Interviewer: The target is the YdaS antitoxin of the YdaST toxin-antitoxin system, from Burkholderiaceae: MLRMNLIEQAIKHAGGVTAFTKALNELIERPVTYQAVKKWAAKGRLPRTEWTDETHYAAAIEQLTGGQVLRERLLQTGVASGISAPVEKEGA

The starting nanobody, numbered sequentially, is: QVQLQESGGGLVQAGGSLRLSCAASGSLSSANLPGWYRQAPGKEREFVAAILSDGSTIYADSVKGRFTISRDNAKNTVYLQMNSLKPEDTAVYYCAVLRKTRYGDGYWGQGTQVTVSS

Designer: All structures and effects here come from comparing computed models, not from measurements.

Interviewer: Should I prioritize the binder substitutions Leu98→Phe, Arg102→Lys and Gly106→Val in CDR3? Leu98 packs against target Leu27, Gln63 and Leu64, Arg102 salt-bridges target Glu29, and Gly106 grazes Gln63.

Designer: No, predicted binding falls. Phe98 keeps those partners and Val106 meets Gln63, but Lys102 trades the salt bridge for target His56. Binder Thr101 also loses its backbone hydrogen bond to Leu27, suggesting a costly loop rearrangement.

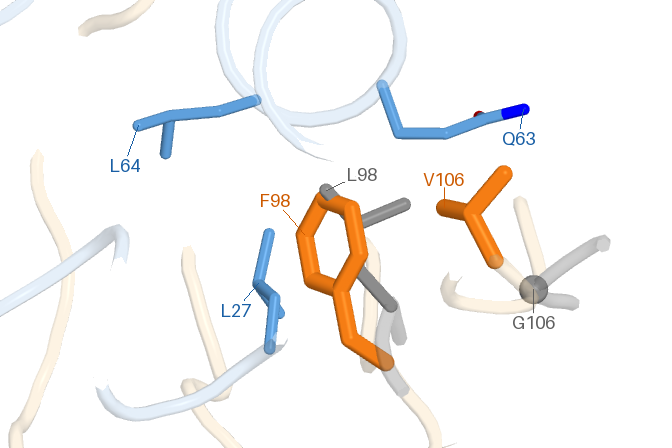
Leu98→Phe and Gly106→Val beside target Leu27, Gln63 and Leu64, with old side chains gray, new ones orange and target residues blue. Here and below, any dashes link polar atoms that lie close in one sampled model; some don't hold up in repeat predictions, and the text doesn't count them.

Interviewer: Is Leu98→Glu with Arg99→Phe worth synthesizing? Arg99 only brushes target Leu27 and Gln63.

Designer: No, it probably binds far worse, and no reliable pose emerges. Burying a charge against the target's leucines is a plausible cause.

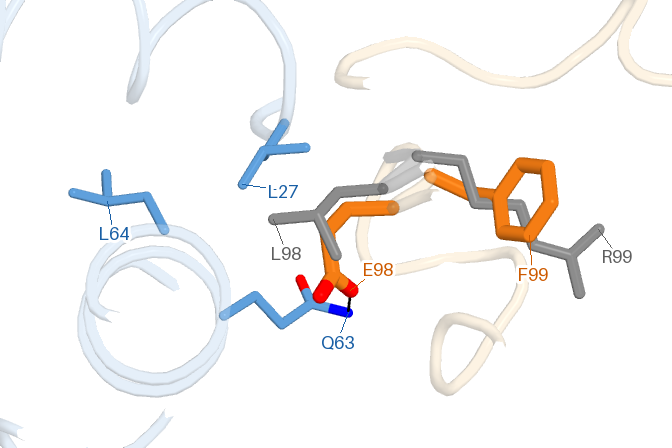
Leu98→Glu and Arg99→Phe beside target Leu27, Gln63 and Leu64.

Interviewer: Are Asp54→Phe and Arg102→Met likely to reinforce the interaction? Asp54, in CDR2, has no lasting contact, while Arg102 pairs with target Glu29.

Designer: No, they likely undermine it badly, leaving the pose uncertain. Methionine cannot form that salt bridge, though either substitution could be responsible.

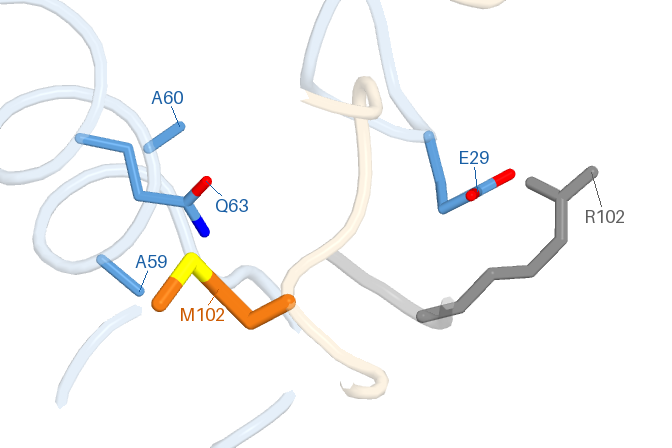
Arg102→Met laid onto the parent's pose, near target Glu29, Ala59, Ala60 and Gln63.

Interviewer: Does Leu33→Gly with Asp105→Leu enhance binding? Leu33, in CDR1, rests on target Ala23, Glu26 and Leu27; Asp105 skims Gln63.

Designer: No, it sharply reduces predicted binding. Gly33 hardly reaches Glu26 and Leu105 adds nothing, so lost hydrophobic packing probably explains it.

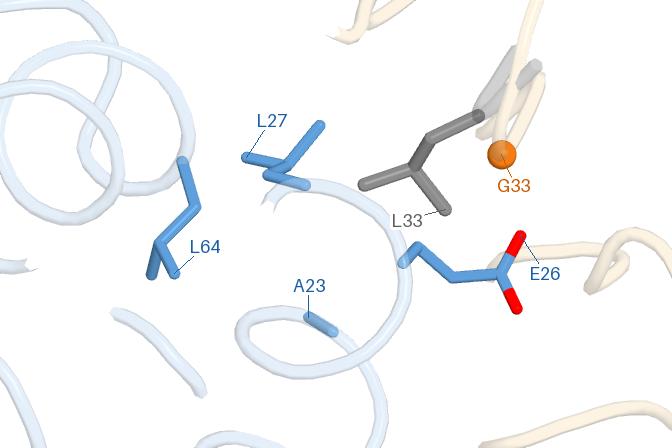
Leu33→Gly beside target Ala23, Glu26, Leu27 and Leu64.

Interviewer: Would Ala31→Ile, Leu98→Phe and Gly104→Ala tighten or loosen the grip? Ala31 has no steady partner, Leu98 covers the target's leucines, and Gly104 grazes target Gln63.

Designer: Tighten it, by prediction, making this the new parent. Ile31 stays uninvolved, Phe98 keeps its partners, and Ala104 packs against target Leu27 and Ala60. Binder Arg102 gains a salt bridge to target Asp53, though some hydrogen bonds disappear. Fuller coverage of the hydrophobic patch may be the benefit.

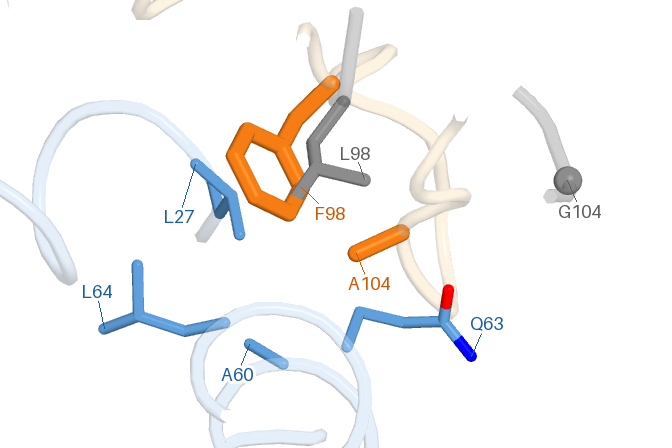
Leu98→Phe and Gly104→Ala beside target Leu27, Ala60, Gln63 and Leu64.

Interviewer: Should I prioritize Ile58→Val with Thr101→Gly? Ile58, in CDR2, touches target Ala19; Thr101 now only brushes target Leu27 and Glu29.

Designer: Yes, predicted binding rises, and both carry forward. Val58 retains Ala19, Gly101 restores the backbone bond to Leu27, and binder Tyr103 hydrogen-bonds target His56, although the Asp53 salt bridge goes. Glycine may let the loop settle closer.

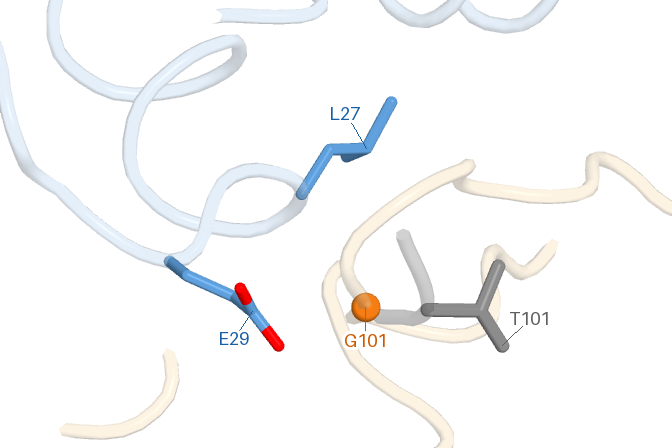
Thr101→Gly beside target Leu27 and Glu29.

Interviewer: Is Pro34→Ala with Asp105→Glu worth making? Pro34 has no stable contact, and Asp105 skims target Gln63.

Designer: Yes, tighter binding is predicted, so this becomes the parent. Neither residue gains contacts, so the effect looks indirect: binder Leu33 regains target Leu27, and framework Arg45 hydrogen-bonds target His13 and the Thr65 backbone.

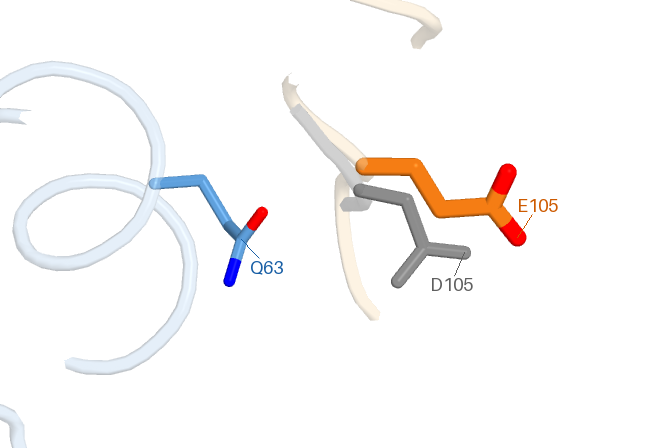
Asp105→Glu beside target Gln63.

Interviewer: Would Phe98→Tyr, Glu105→Arg and Gly106→Asn reinforce the interaction? Phe98 covers target Leu27, Gln63 and Leu64, Glu105 grazes Gln63, and Gly106's backbone hydrogen-bonds it.

Designer: No, they likely undermine it severely, with no dependable pose. A hydroxyl may suit the leucine patch poorly, but the three effects cannot be separated.

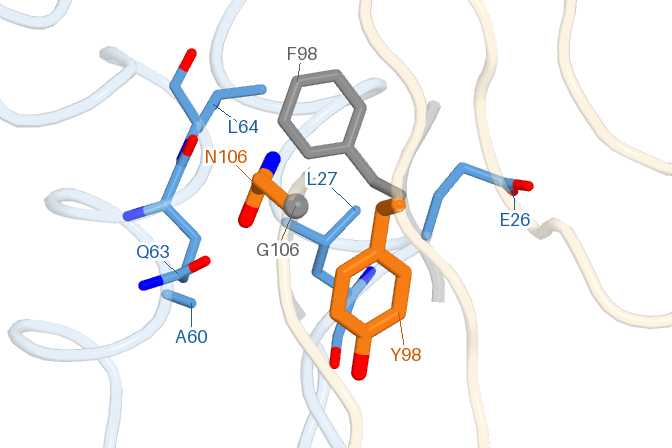
Phe98→Tyr and Gly106→Asn laid onto the parent's pose, near target Glu26, Leu27, Ala60, Gln63 and Leu64.

Interviewer: Do Leu33→Glu, Gly101→Tyr and Ala104→Glu enhance binding? All three parent residues contact target Leu27, with Leu33 also on Ala23 and Glu26, and Ala104 on Ala60.

Designer: No, predicted binding drops steeply, and the model finds no convincing arrangement. Two acids and a bulky ring probably fit badly on this largely nonpolar surface.

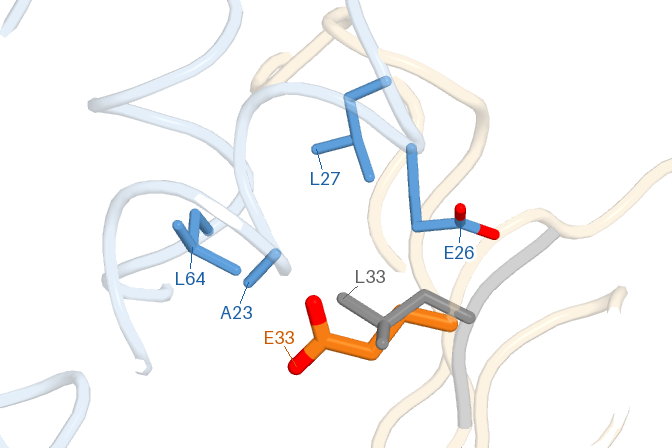
Leu33→Glu laid onto the parent's pose, near target Ala23, Glu26, Leu27 and Leu64.

Interviewer: Would Asp54→Ser, Phe98→Leu and Glu105→Thr tighten or loosen the grip? Only Phe98 makes substantial contact, on the target's leucine patch.

Designer: Loosen it greatly, the model suggests. Leu98 keeps the same partners, but the pose shifts: binder Leu33 leaves target Glu26 and Leu27, and framework Tyr37 leaves target His13. The larger ring may help seat the parent.

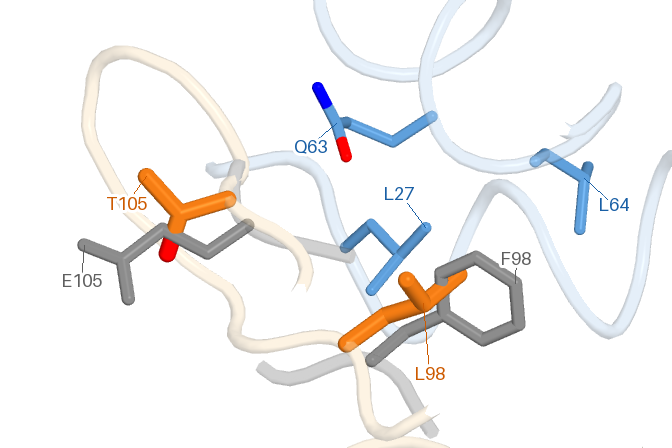
Phe98→Leu and Glu105→Thr beside target Leu27, Gln63 and Leu64.

Interviewer: Should I prioritize Ser29→Ala, Ser30→Gly and Asp54→Ser? None of these binder positions holds a steady contact.

Designer: There is no particular reason to; predicted binding is about unchanged, and the parent stays. The replacements make no lasting contacts either, which also suggests Ser54 did not cause the previous round's drop.

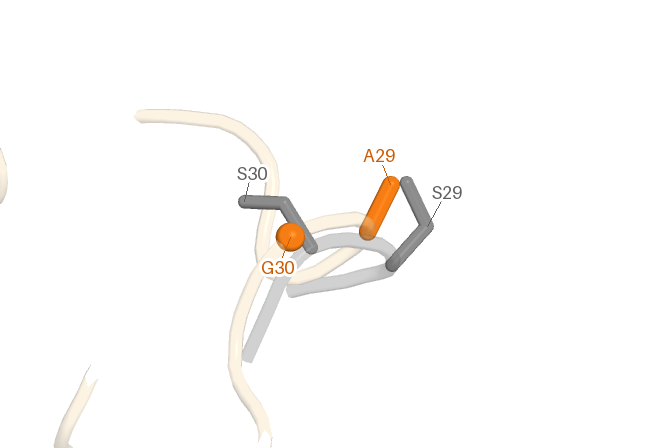
Ser29→Ala and Ser30→Gly, with no target residue close enough to draw.

Interviewer: Is the Leu52→Ile, Phe98→Tyr, Tyr103→Phe variant worth synthesizing? Leu52, in CDR2, leans on target Glu26, and Phe98 on the leucine patch. Tyr103 hydrogen-bonds target Asp53 and His56 and packs against Lys89.

Designer: No, it probably binds much worse. Ile52 keeps Glu26 and Tyr98 adds a bond to the Leu64 backbone, but Phe103 retains only His56 packing. Framework Arg45 and Phe47 lose their bonds to target His13. Moving a hydroxyl from polar surroundings to greasy ones may be the cost.

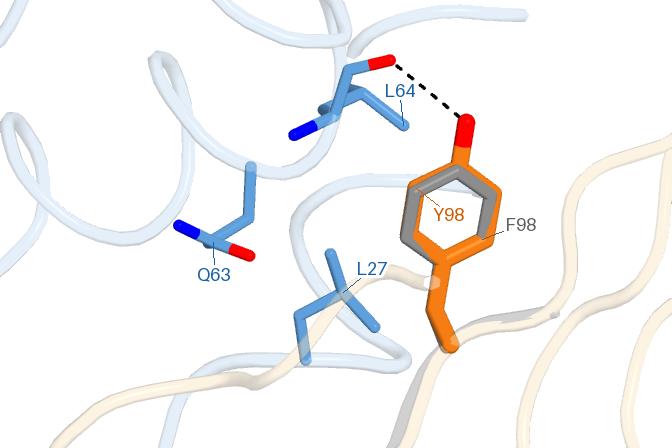
Phe98→Tyr beside target Leu27, Gln63 and Leu64.

Interviewer: Are Asn32→Arg and Tyr103→Trp likely to reinforce the interaction? Asn32, in CDR1, touches target Glu26; Tyr103 bonds to target Asp53 and His56.

Designer: No, they likely leave it as is, so neither is kept. Arg32 salt-bridges Glu26, while Trp103 packs against target His56, Ala59 and Arg71. These gains may simply offset the lost hydrogen bonds.

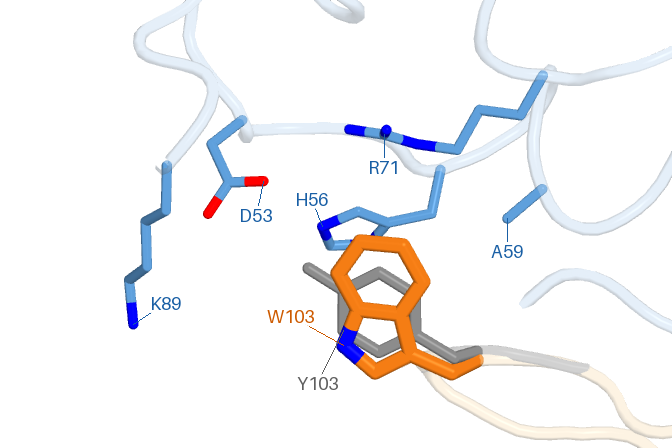
Tyr103→Trp beside target Asp53, His56, Ala59, Arg71 and Lys89.

Interviewer: Do Leu52→Val, Gly101→Tyr and Glu105→Lys enhance binding? Leu52 touches target Glu26, Gly101 bonds to target Leu27, and Glu105 brushes Gln63.

Designer: No, predicted binding is much reduced. Val52 reaches target Lys22 and Glu26, and Lys105 remains peripheral, but Tyr101 loses steady contact. Binder Leu33 also leaves Leu27, so a bulky 101 may displace the loops.

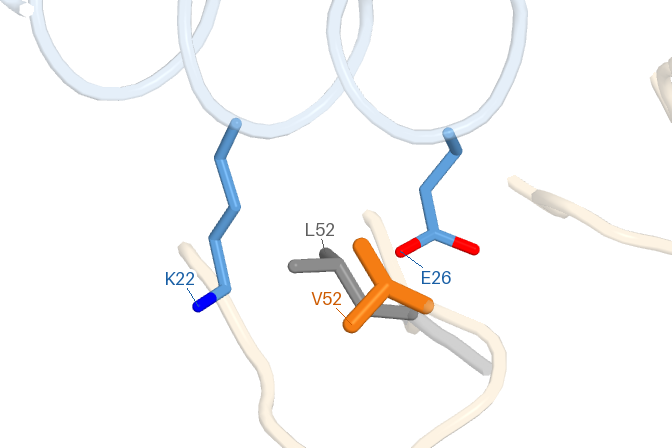
Leu52→Val beside target Lys22 and Glu26.

Interviewer: Would Ser53→Arg with Glu105→Thr tighten or loosen the grip? Ser53, in CDR2, bonds to target Glu26 through both backbone and side chain; Glu105 skims Gln63.

Designer: Neither, likely, and the parent stands. Arg53 keeps the backbone bond, perhaps the one that matters, without forming a salt bridge. Thr105 stays marginal, which further implicates Phe98→Leu in the earlier shifted pose.

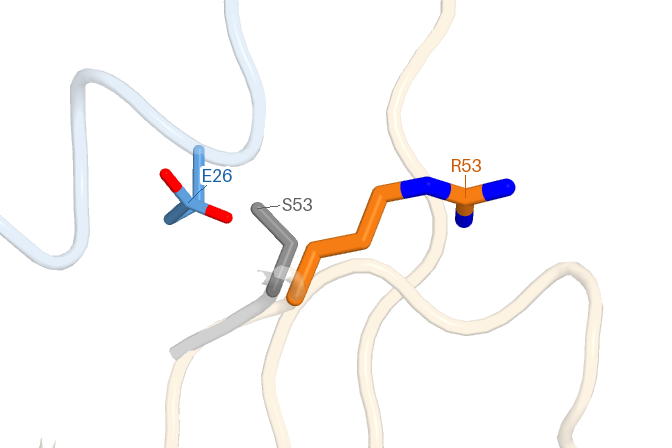
Ser53→Arg beside target Glu26.

Interviewer: Should I prioritize Gly101→His with Tyr103→Glu? Gly101 bonds to target Leu27, while Tyr103 engages target Asp53, His56 and Lys89.

Designer: No, predicted binding falls. Neither replacement holds a steady contact, and binder Leu33 again leaves Leu27. Histidine may crowd the loop, and glutamate may be repelled by Asp53.

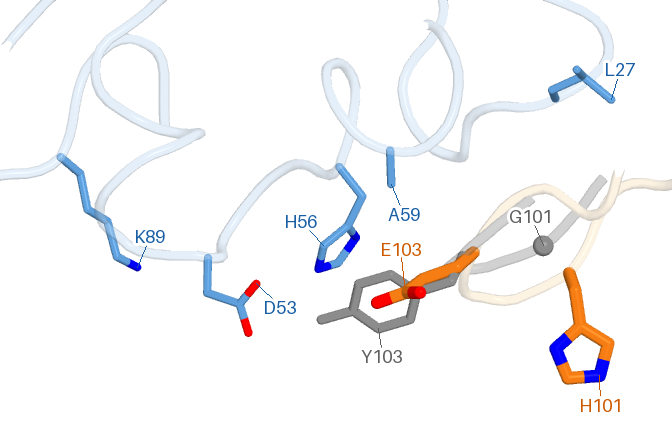
Gly101→His and Tyr103→Glu beside target Leu27, Asp53, His56, Ala59 and Lys89.

Interviewer: Which design comes out best?

Designer: The one carrying Ala31→Ile, Pro34→Ala, Ile58→Val, Leu98→Phe, Thr101→Gly, Gly104→Ala and Asp105→Glu. It has a confidently modelled interface and is predicted to bind far better than the start: QVQLQESGGGLVQAGGSLRLSCAASGSLSSINLAGWYRQAPGKEREFVAAILSDGSTVYADSVKGRFTISRDNAKNTVYLQMNSLKPEDTAVYYCAVFRKGRYAEGYWGQGTQVTVSS

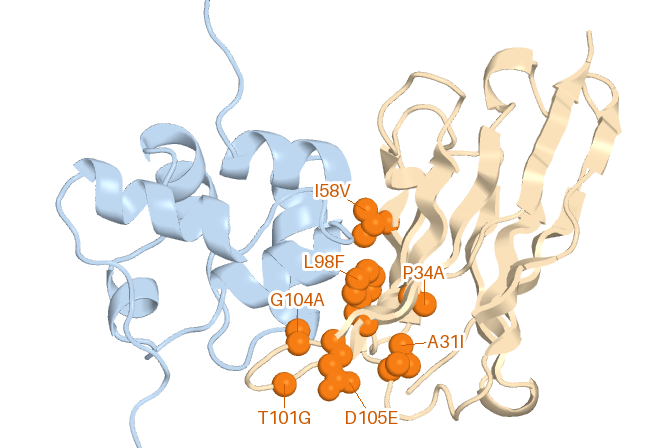
The final complex, with the target pale blue, the binder pale orange and side chains that differ from the start as orange spheres.

Interviewer: What does this target want from a binder?

Designer: The predictions favor nonpolar packing around target Leu27, Ala60 and Leu64, supplied by binder Leu33, Phe98 and a small Ala104. They favor glycine at binder 101, bonded to the Leu27 backbone, and tyrosine or tryptophan at 103 against target His56. Around that core, binder Ser53 holds target Glu26, and framework Arg45 and Phe47 hold target His13.

Binder positions 29, 30 and 54 appear to tolerate small residues. Since the substitutions come in groups, individual blame is inferred, but the predictions argue against acids at 33, 98, 103 or 104, glycine at 33, tyrosine at 98 and bulky rings at 101.